The target is a plasmid stabilization system protein from Planctomycetia: MAFAMSAELHPDAIAELDLSADWYAERSPTASRNFLVAVDVAIATIVSDPNRFAYIDDRHQSCAVRKFPFQVVFRQAAGRILVIAIAHAKRRPGYWMSR

The starting binder is an antibody Fv: VH: QVQLVQSGAEVKKPGASVKVSCKASGYTSTGDLIHWVRQAPGQGLEWMGRILPSFGYTKYAPRLQDRVTMTRDTSTSTVYMELSSLRSEDTAVYYCARSENYNPDADWVWGQGTTVTVSS VL: DVVMTQSPLSLPVTLGQPASISCKSSQSLLEDTGDNSLNWFQQRPGQSPRRLIYKASSRASGVPDRFSGSGSGTDFTLKISRVEAEDVGVYYCMQDYKFIHTFGQGTRLEIK

Backbone model:
Amino acid sequence: MAFAMSAELHPDAIAELDLSADWYAERSPTASRNFLVAVDVAIATIVSDPNRFAYIDDRHQSCAVRKFPFQVVFRQAAGRILVIAIAHAKRRPGYWMSR
Amino acid sequence: QVQLVQSGAEVKKPGASVKVSCKASGYTSTGDLIHWVRQAPGQGLEWMGRILPSFGYTKYAPRLQDRVTMTRDTSTSTVYMELSSLRSEDTAVYYCARSENYNPDADWVWGQGTTVTVSS
Amino acid sequence: DVVMTQSPLSLPVTLGQPASISCKSSQSLLEDTGDNSLNWFQQRPGQSPRRLIYKASSRASGVPDRFSGSGSGTDFTLKISRVEAEDVGVYYCMQDYKFIHTFGQGTRLEIK
């Protein structure tokens, strides 16, 4: 039987995660670890109940990263979660739209 | 309890690639990390990288970054480590190991090791 | 990369006597929480490694209390209060302060 829904990260979302985690790590290894945990928890919450999150356009939804100024932007396709962006709150809204 | 079972020994020629599997049996958490650590004959442990299997996030040791790829298949609870452009110095035992979600208190669980021999 | 330097690299010891292994890092491993991101692993002959110590001084589950870790910042020590035959093997320190983890070169403990 099929296992639980899984998430995949768009390559640009991976790059954003790396950049942000590295930025925190240069300042505080503890903050970087906490950031990665918060992102992991956000993605797990999305996977467990993706339909609880509001649509921000016709096919994208977002989930806040607790205690950090980021949103996980995702879409659902073919029973899978595709994470489009790990978006900092100060980035231009919708900058990820071509992904 | 969680066990990690690795694929069998490999013999490869220089320039080839190898892909080692690590299957988790028993409970698996979405927050677990799978590390890969290798050990050349008579040498110490070398950390190669890690993957977060829940969504495939990886970090690689800089020395290996150009040649290593870690992936996972959530349907089989399996992670893979692929090393390309093999050289004789890549002859080693390759271990996978599980840690919990950056939780230093949780015990590490190790696979049995996979011997990869690179010879002409 | 954070360089981890162990000494000695070879440690012959008499059964029942103490053993001490040093590990030095090229940069501080002290986190702002007050914890040190330093682990000790043991690898017995022919076996996979196992963790003995995390956070520099906390024993992992099932590790005998004759093993103890100490140190902070850049200088760390693993001590075995009374070496037993089953303690033969190679001991590694490892830092997990950075995403990129690094091991020391290892210390081979042997019974003389």
């Amino acid at each position: 039987m099929a296992f639980a829904m899984s998430a995949e990260l768009h390559p640009d979302a991976i790059a954003e995660l790396d950049l942000s985690a590295d930025w925190y790590a240069e300042r505080s290894p503890t903050a970087s670890r906490n950031f990665l945990v918060a992102v992991d928890v956000a993605i797990a919450t999305i996977v467990s109940d993706p339909n609880r999150f509001a649509y921000i356009d016709d096919r994208h939804q977002s989930c806040a990263v607790r205690k950090f100024p980021f949103q996980v932007v995702f879409r659902q396709a073919a029973g899978r979660i595709l994470v489009i962006a790990i978006a900092h709150a100060k980035r231009r809204p919708g900058y990820w739209m071509s992904r | 309890q969680v066990q990690l079972v690795q694929s069998g020994a490999e013999v490869k020629k220089p320039g080839a690639s190898v892909k080692v599997s690590c299957k988790a049996s028993g409970y698996t958490s979405t927050g677990d990390l799978i590390h890969w650590v290798r050990q050349a004959p008579g040498q110490g442990l070398e950390w190669m990288g890690r993957i977060l299997p829940s969504f495939g996030y990886t970090k690689y040791a800089p020395r290996l970054q150009d040649r290593v790829t870690m992936t996972r298949d959530t349907s089989t609870s399996t992670v893979y480590m692929e090393l390309s452009s093999l050289r004789s110095e890549d002859t080693a035992v390759y271990y996978c190991a599980r840690s919990e979600n950056y939780n230093p208190d949780a015990d590490w669980v190790w696979g049995q090791g996979t011997t990869v021999t690179v010879s002409s | 990369d954070v360089v981890m330097t162990q000494s000695p690299l070879s440690l012959p010891v008499t059964l029942g006597q103490p053993a001490s292994i040093s590990c030095k890092s090229s940069q501080s491993l002290l986190e702002d929480t007050g914890d040190n991101s330093l682990n000790w692993f043991q690898q017995r002959p022919g076996q996979s490694p196992r963790r003995l110590i995390y956070k520099a001084s906390s024993r992992a589950s099932g590790v005998p209390d004759r093993f103890s870790g100490s140190g902070s910042g850049t200088d760390f020590t693993l001590k075995i209060s009374r070496v037993e035959a089953e303690d033969v093997g190679v001991y590694y320190c490892m830092q997990d302060y950075k995403f990129i983890h690094t091991f020391g070169q290892g210390t081979r403990l042997e019974i003389k």

Residues are numbered sequentially along each chain, not by an antibody scheme. Every structure and effect described here is computed rather than measured.

The site is mostly helical. It combines a hydrophobic surface (target Leu9, Leu17, Leu36, Val37 and Ile43), the acidic Asp18, Asp22 and Asp40, and the start of a helix at Ser28, Pro29 and Thr30.

In the starting design, heavy-chain Phe55, Tyr57 and Tyr102 lie on the hydrophobic surface. Heavy-chain Ser54 and Tyr57 hydrogen-bond to target Asp40 and Asp18, respectively, and heavy-chain Lys59 forms salt bridges with target Asp18 and Asp22. Light-chain Glu31, Asp32, Thr33 and Tyr97 gather around the start of the helix. Each step modifies the best design so far, called the parent, and is compared with it.

The first step, heavy-chain Gly31Leu with heavy-chain Ser54Thr, seems to diminish predicted affinity greatly. In the parent, Gly31 in CDR-H1 grazes target Asp40, the hydrogen-bond partner of Ser54 in CDR-H2. The variant has no reliable bound pose, so its contacts are unknown. Both substitutions add bulk near the same aspartate and may crowd it, but their effects cannot be separated.

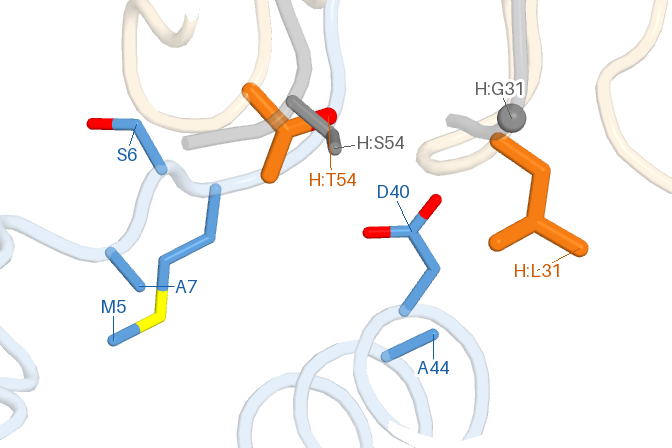
Heavy-chain Ser54Thr and Gly31Leu near target Met5, Ser6, Ala7, Asp40 and Ala44, with old side chains gray, new ones orange and target residues blue. Each close-up shows one of several predicted models, with close polar atoms joined by dashes; some don't hold up in repeat predictions, and the text doesn't count them.

With heavy-chain Ser54Tyr and light-chain Tyr97Ala in place, modelled binding is much weaker than for the parent. The first replaces the small hydrogen-bond partner of target Asp40 with a large ring, and the second removes the CDR-L3 ring that rests on target Pro29. No dependable complex emerges, and either crowding or lost packing could be responsible.

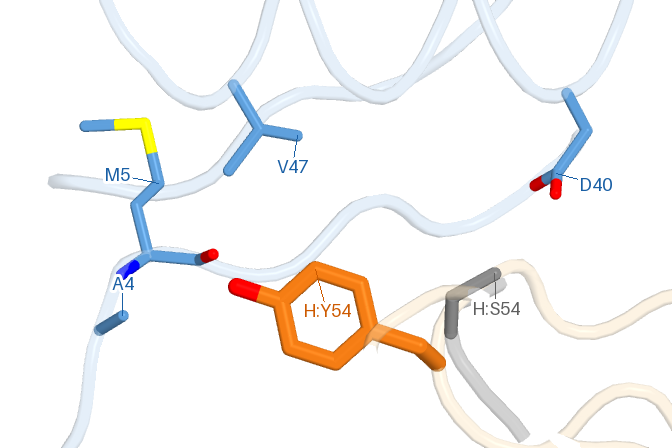
Heavy-chain Ser54Tyr, laid onto the parent's pose, with target Ala4, Met5, Asp40 and Val47.

Versus the parent, the light-chain Thr33Pro variant is predicted to be a far weaker binder. Thr33 in CDR-L1 sits against target Thr30, whereas the variant cannot be placed with confidence. Proline restricts the backbone and removes an amide hydrogen, which may unsettle a loop that this parent depends on.

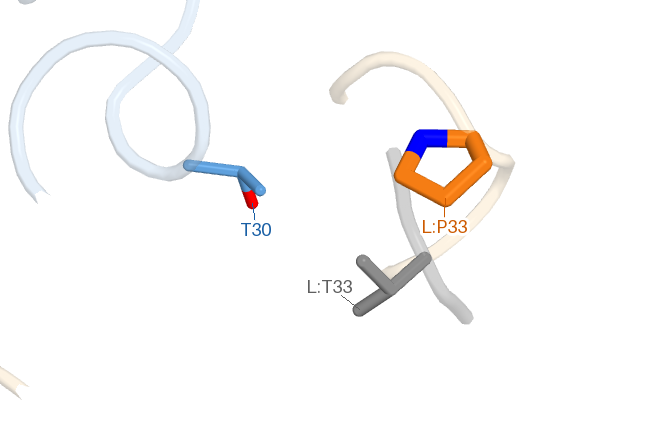
Light-chain Thr33Pro beside target Thr30.

In predicted binding, the light-chain Thr33Phe variant is severely impaired. A large aromatic ring replaces the small polar side chain next to target Thr30, and the pose again becomes uncertain. Since two very different replacements both do badly, this parent may rely on the fit of the threonine itself.

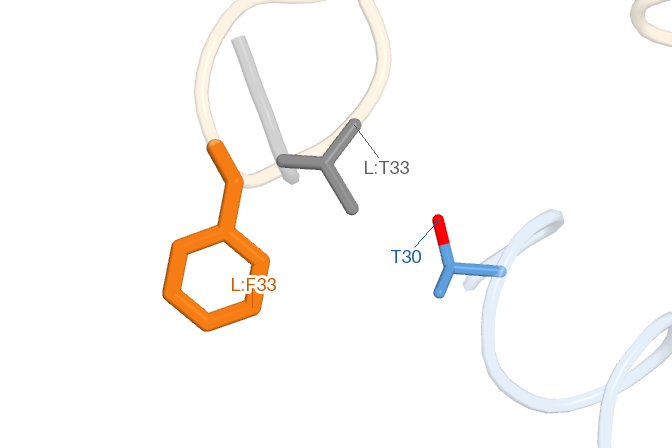
Light-chain Thr33Phe, laid onto the parent's pose, beside target Thr30.

Heavy-chain Gly31Tyr with light-chain Asp32Gln appears to lower computed affinity sharply. Before the step, the glycine lies at the edge of target Asp40 and the aspartate hydrogen-bonds to target Ser28. Afterward, no contacts can be trusted. Heavy-chain position 31 may have little room, but both of its larger replacements come with a second substitution, so this remains a conjecture.

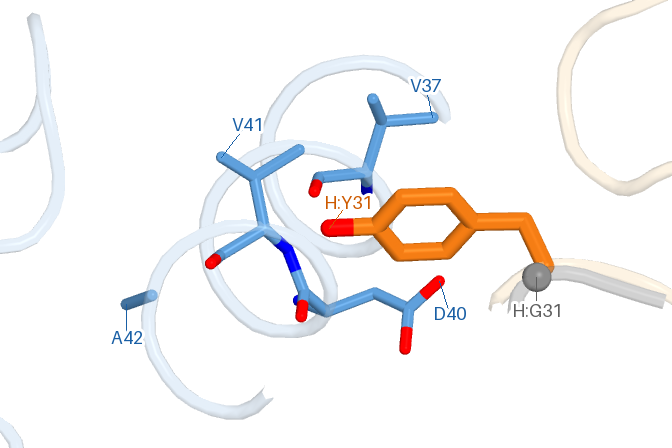
Heavy-chain Gly31Tyr, laid onto the parent's pose, with target Val37, Asp40, Val41 and Ala42.

With heavy-chain Asn101Leu in place, predicted binding is much stronger than for the parent. Asn101 in CDR-H3 only brushes target Val37 and Asp40. Leucine settles onto target Leu36 and Val37, and nearby heavy-chain Pro104 gains contact with target Arg33.

Asparagine and leucine are similar in size, so polarity is the likely difference. An amide gives up hydrogen bonds to water when it is buried, and aliphatic neighbors cannot replace them. Leucine covers the same surface without that cost. This variant becomes the parent.

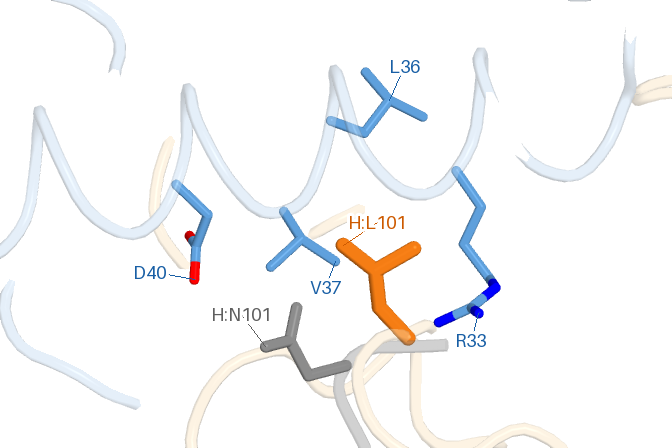
Heavy-chain Asn101Leu with target Arg33, Leu36, Val37 and Asp40.

Compared with this parent, the heavy-chain Tyr57Phe variant is expected to be the weaker binder. The CDR-H2 ring still lies against target Leu17, Asp18 and Leu36, but the hydrogen bond to Asp18 disappears with the hydroxyl. Because the packing survives, the comparison suggests that this bond makes a contribution of its own.

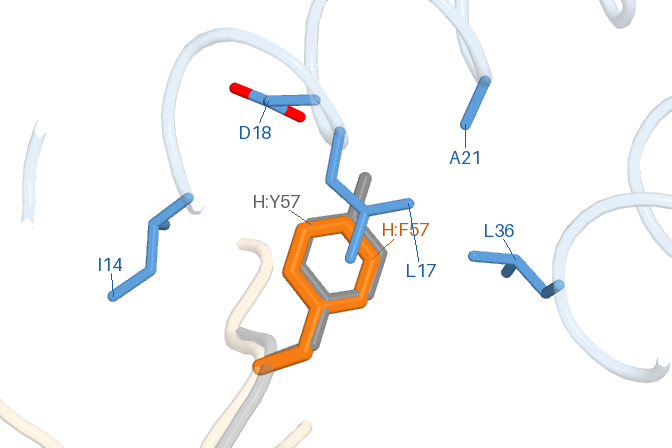
Heavy-chain Tyr57Phe with target Ile14, Leu17, Asp18, Ala21 and Leu36.

In modelled binding, the heavy-chain Phe55Tyr variant is greatly impaired. Phe55 in CDR-H2 touches target Leu9, Leu17, Asp40 and Ile43. Tyrosine loses Leu17 and forms a hydrogen bond to Asp40, as does heavy-chain Thr30. Meanwhile, heavy-chain Ser54 loses its bond to that aspartate, heavy-chain Pro104 leaves target Arg33, and light-chain Glu31 leaves target Pro29. Accommodating a hydroxyl in this largely nonpolar spot seems to shift the interface, at a cost that the new hydrogen bonds do not repay.

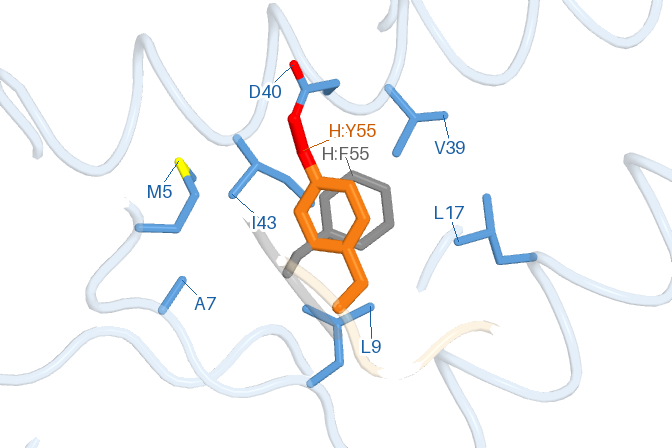
Heavy-chain Phe55Tyr with target residues including Leu9, Leu17, Asp40 and Ile43.

Heavy-chain Thr58Ile with light-chain Thr33Pro seems to leave predicted affinity intact. Neither residue at position 58 in CDR-H2 has a lasting target contact. The proline gives up the contact with target Thr30, while heavy-chain Ser54 gains one with target Met5.

Recall that Thr33Pro alone is very costly in the starting design. Perhaps heavy-chain Leu101 now anchors the complex well enough to tolerate it, although compensation by Thr58Ile cannot be excluded. Neither substitution is kept.

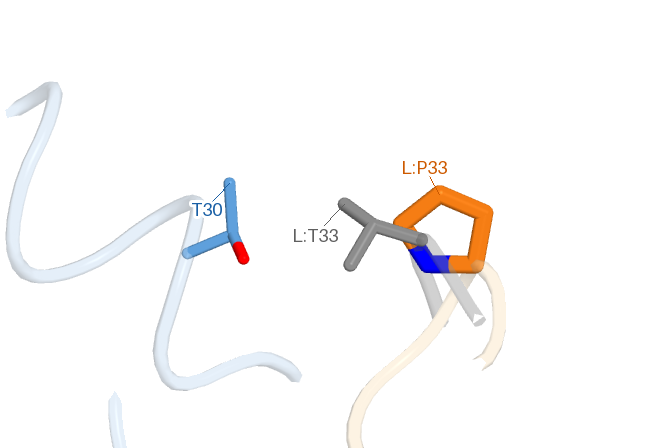
Light-chain Thr33Pro next to target Thr30.

With light-chain Ser37Phe and Ile100Pro in place, computed binding is stronger than for the parent. Ser37 in CDR-L1 has no consistent target contact, but phenylalanine reaches target Pro29. Position 100 in CDR-L3 makes no regular contact before or after. Elsewhere in the light chain, Glu31 gains a hydrogen bond to target Ser28, while Thr33 and Phe99 part from target Thr30 and Ala21, respectively.

Aromatic rings pack well against proline, making Phe37 a plausible source of the gain, but Pro100 could also help by shaping its loop. Both are carried forward.

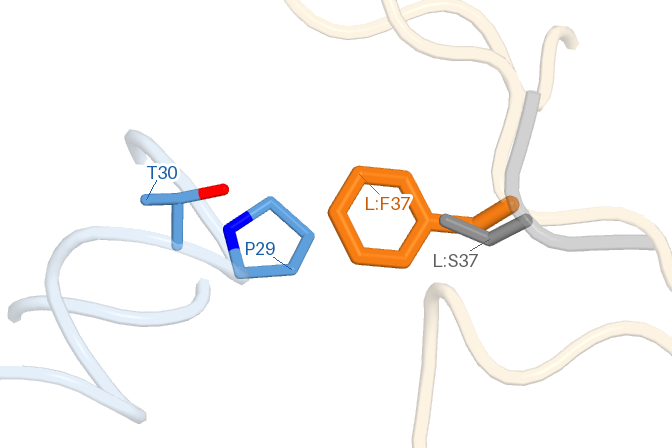
Light-chain Ser37Phe with target Pro29 and Thr30.

Versus the updated parent, the heavy-chain Phe55Leu variant is predicted to be the stronger binder. Leucine keeps the contacts with target Leu9 and Ile43 and drops those with Leu17 and Asp40. Hydrogen bonds are also lost between heavy-chain Arg72 and the backbone of target Ala7, and between the backbone of heavy-chain Leu101 and target Arg33. These losses do not explain the gain. A smaller nonpolar side chain may simply fit with less strain, which would agree with the order of leucine, then phenylalanine, then tyrosine. Leu55 is carried forward.

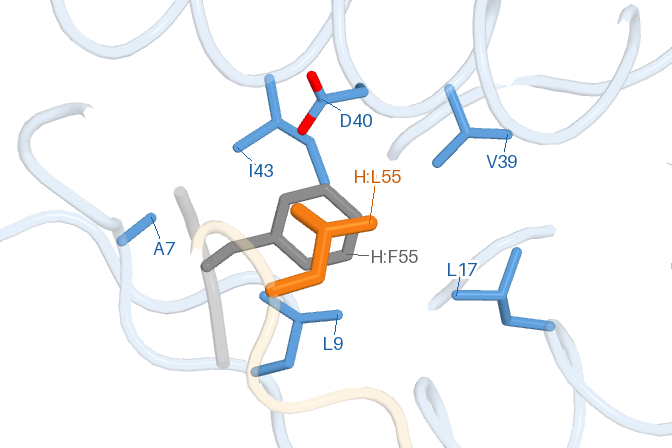
Heavy-chain Phe55Leu with target Ala7, Leu9, Leu17, Val39, Asp40 and Ile43.

As for predicted binding, the heavy-chain Leu101Met variant is essentially unchanged. Methionine covers target Leu36 and Val37 as leucine does, and adds a contact with target Asp40 and a hydrogen bond from its backbone to target Arg33. Covering the hydrophobic pair appears to be what matters, and either side chain can do it. The parent keeps leucine.

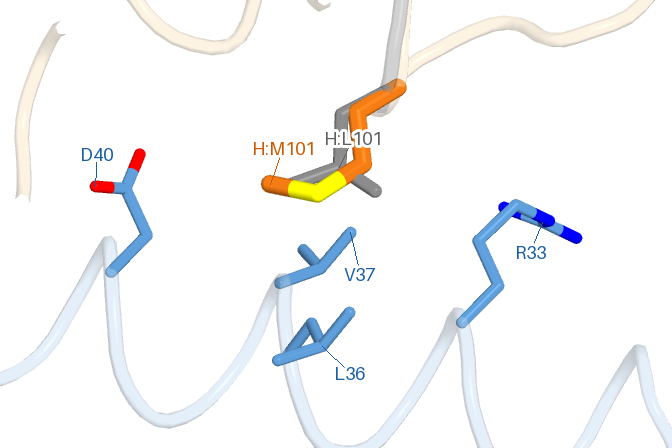
Heavy-chain Leu101Met with target Arg33, Leu36, Val37 and Asp40.

Heavy-chain Glu100Asp with light-chain Phe99Leu appears to preserve modelled affinity. These positions, in CDR-H3 and CDR-L3, have no persistent target contact in either the current parent or the variant. One stays acidic and the other hydrophobic, so the interface probably feels little difference. The parent is retained.

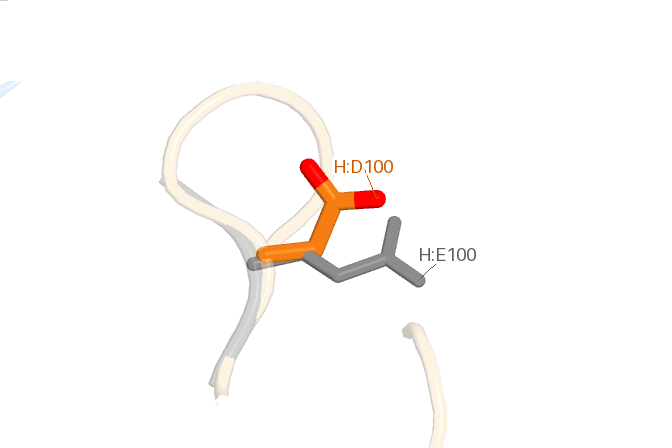
Heavy-chain Glu100Asp, with no target residue close enough to be drawn.

With heavy-chain Leu101Arg and light-chain Tyr97His in place, binding is expected to be far weaker than for the parent. The leucine covers target Leu36 and Val37, and the tyrosine rests on target Pro29. The variant has no credible pose. Arginine would bring positive charge onto a nonpolar patch near target Arg33, and histidine offers a smaller, more polar ring. Either or both may account for the loss.

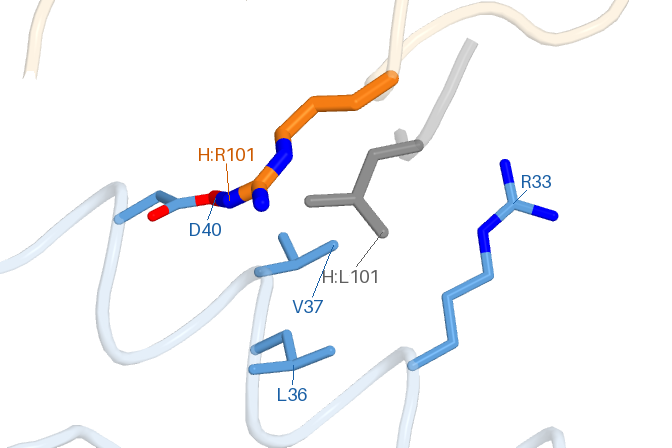
Heavy-chain Leu101Arg with target Arg33, Leu36, Val37 and Asp40.

Against the parent, the light-chain Glu31His variant is predicted to be a much weaker binder. Glu31 in CDR-L1 hydrogen-bonds to target Ser28 and to both the side chain and backbone of Thr30, while lying against Pro29 and Thr30. Histidine still bonds to Ser28 and touches Pro29, but loses Thr30 entirely. Farther away, heavy-chain Leu55 loses target Leu9, and heavy-chain Lys59 loses its salt bridge to target Asp18.

The first turn of a helix exposes backbone NH groups and tends to favor a nearby negative charge. A carboxylate can accept several hydrogen bonds there, a role that histidine probably cannot fill.

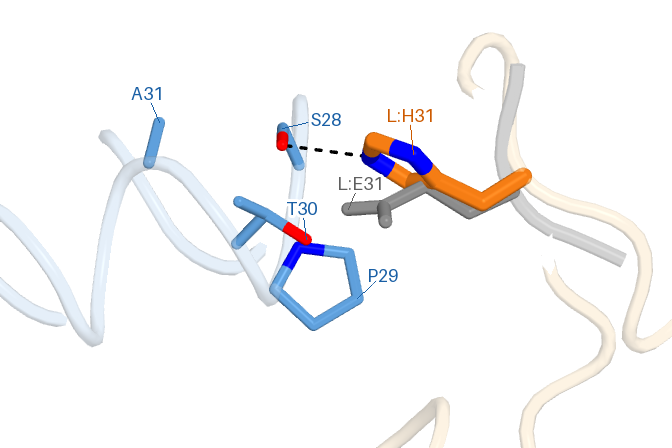
Light-chain Glu31His with target Ser28, Pro29, Thr30 and Ala31.

In computed binding, the heavy-chain Tyr57Glu variant is badly impaired. In this parent, tyrosine spans target Ile14, Leu17, Asp18 and Leu36 and hydrogen-bonds to Asp18. Glutamate touches only Leu17 and Asp18, placing negative charge beside negative charge. Heavy-chain Lys59 loses its salt bridge to that aspartate, and heavy-chain Leu55 separates from target Leu9. Repulsion and reduced packing together would explain why glutamate costs more here than phenylalanine does.

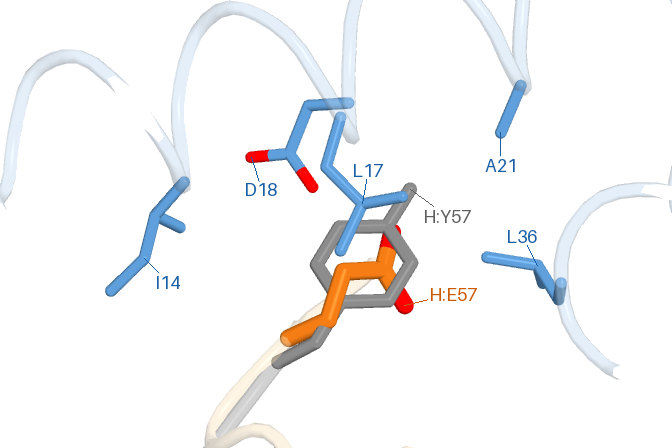
Heavy-chain Tyr57Glu with target Ile14, Leu17, Asp18, Ala21 and Leu36.

Heavy-chain Leu101Lys seems to reduce predicted affinity drastically. It removes the leucine that covers target Leu36 and Val37, and the complex can no longer be modelled with confidence. Methionine, also long and flexible, is tolerated, so the likely problem is a positive charge on a hydrophobic surface close to target Arg33.

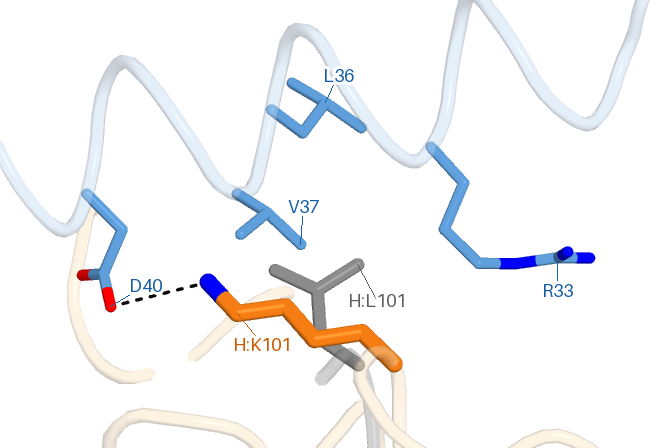
Heavy-chain Leu101Lys with target Arg33, Leu36, Val37 and Asp40.

The best design overall carries heavy-chain Phe55Leu and Asn101Leu with light-chain Ser37Phe and Ile100Pro. Its modelled interface is confident, and it is predicted to bind far more strongly than the start.

Its sequence is: VH: QVQLVQSGAEVKKPGASVKVSCKASGYTSTGDLIHWVRQAPGQGLEWMGRILPSLGYTKYAPRLQDRVTMTRDTSTSTVYMELSSLRSEDTAVYYCARSELYNPDADWVWGQGTTVTVSS VL: DVVMTQSPLSLPVTLGQPASISCKSSQSLLEDTGDNFLNWFQQRPGQSPRRLIYKASSRASGVPDRFSGSGSGTDFTLKISRVEAEDVGVYYCMQDYKFPHTFGQGTRLEIK

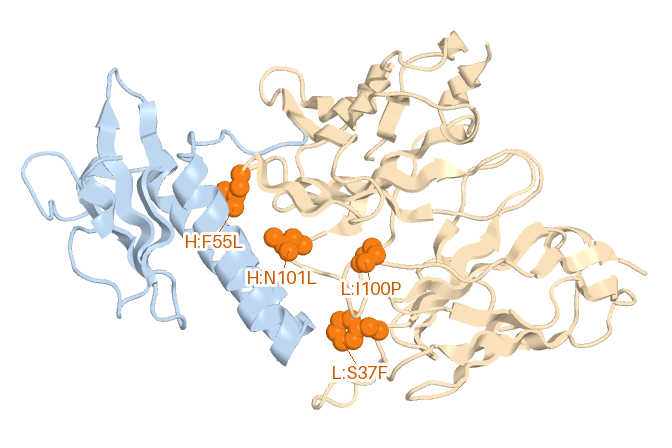
The whole final complex, with the target pale blue, the binder pale orange and the side chains that differ from the start as orange spheres.

Against this target, the predictions favor nonpolar side chains on the hydrophobic surface: leucine or methionine at heavy-chain position 101 for target Leu36 and Val37, and leucine at heavy-chain position 55 for target Leu9 and Ile43. At heavy-chain position 57 they favor tyrosine, which supplies both a ring for packing and a hydroxyl for target Asp18. The best model also pairs heavy-chain Lys59 with target Asp18 and Asp22, and heavy-chain Ser54 and Tyr102 with target Asp40, although no step isolates their contributions.

Around target Ser28 to Thr30, the predictions favor a carboxylate at light-chain position 31. Aromatic rings at light-chain positions 37 and 97 appear to suit target Pro29, on the evidence of paired substitutions only.

The choices to avoid are asparagine or a positive charge at heavy-chain position 101, tyrosine at heavy-chain position 55, a negative charge or a missing hydroxyl at heavy-chain position 57, and histidine at light-chain position 31. Added bulk at heavy-chain positions 31 and 54 deserves caution, as does replacing light-chain Thr33, where the predicted cost depends on the rest of the design.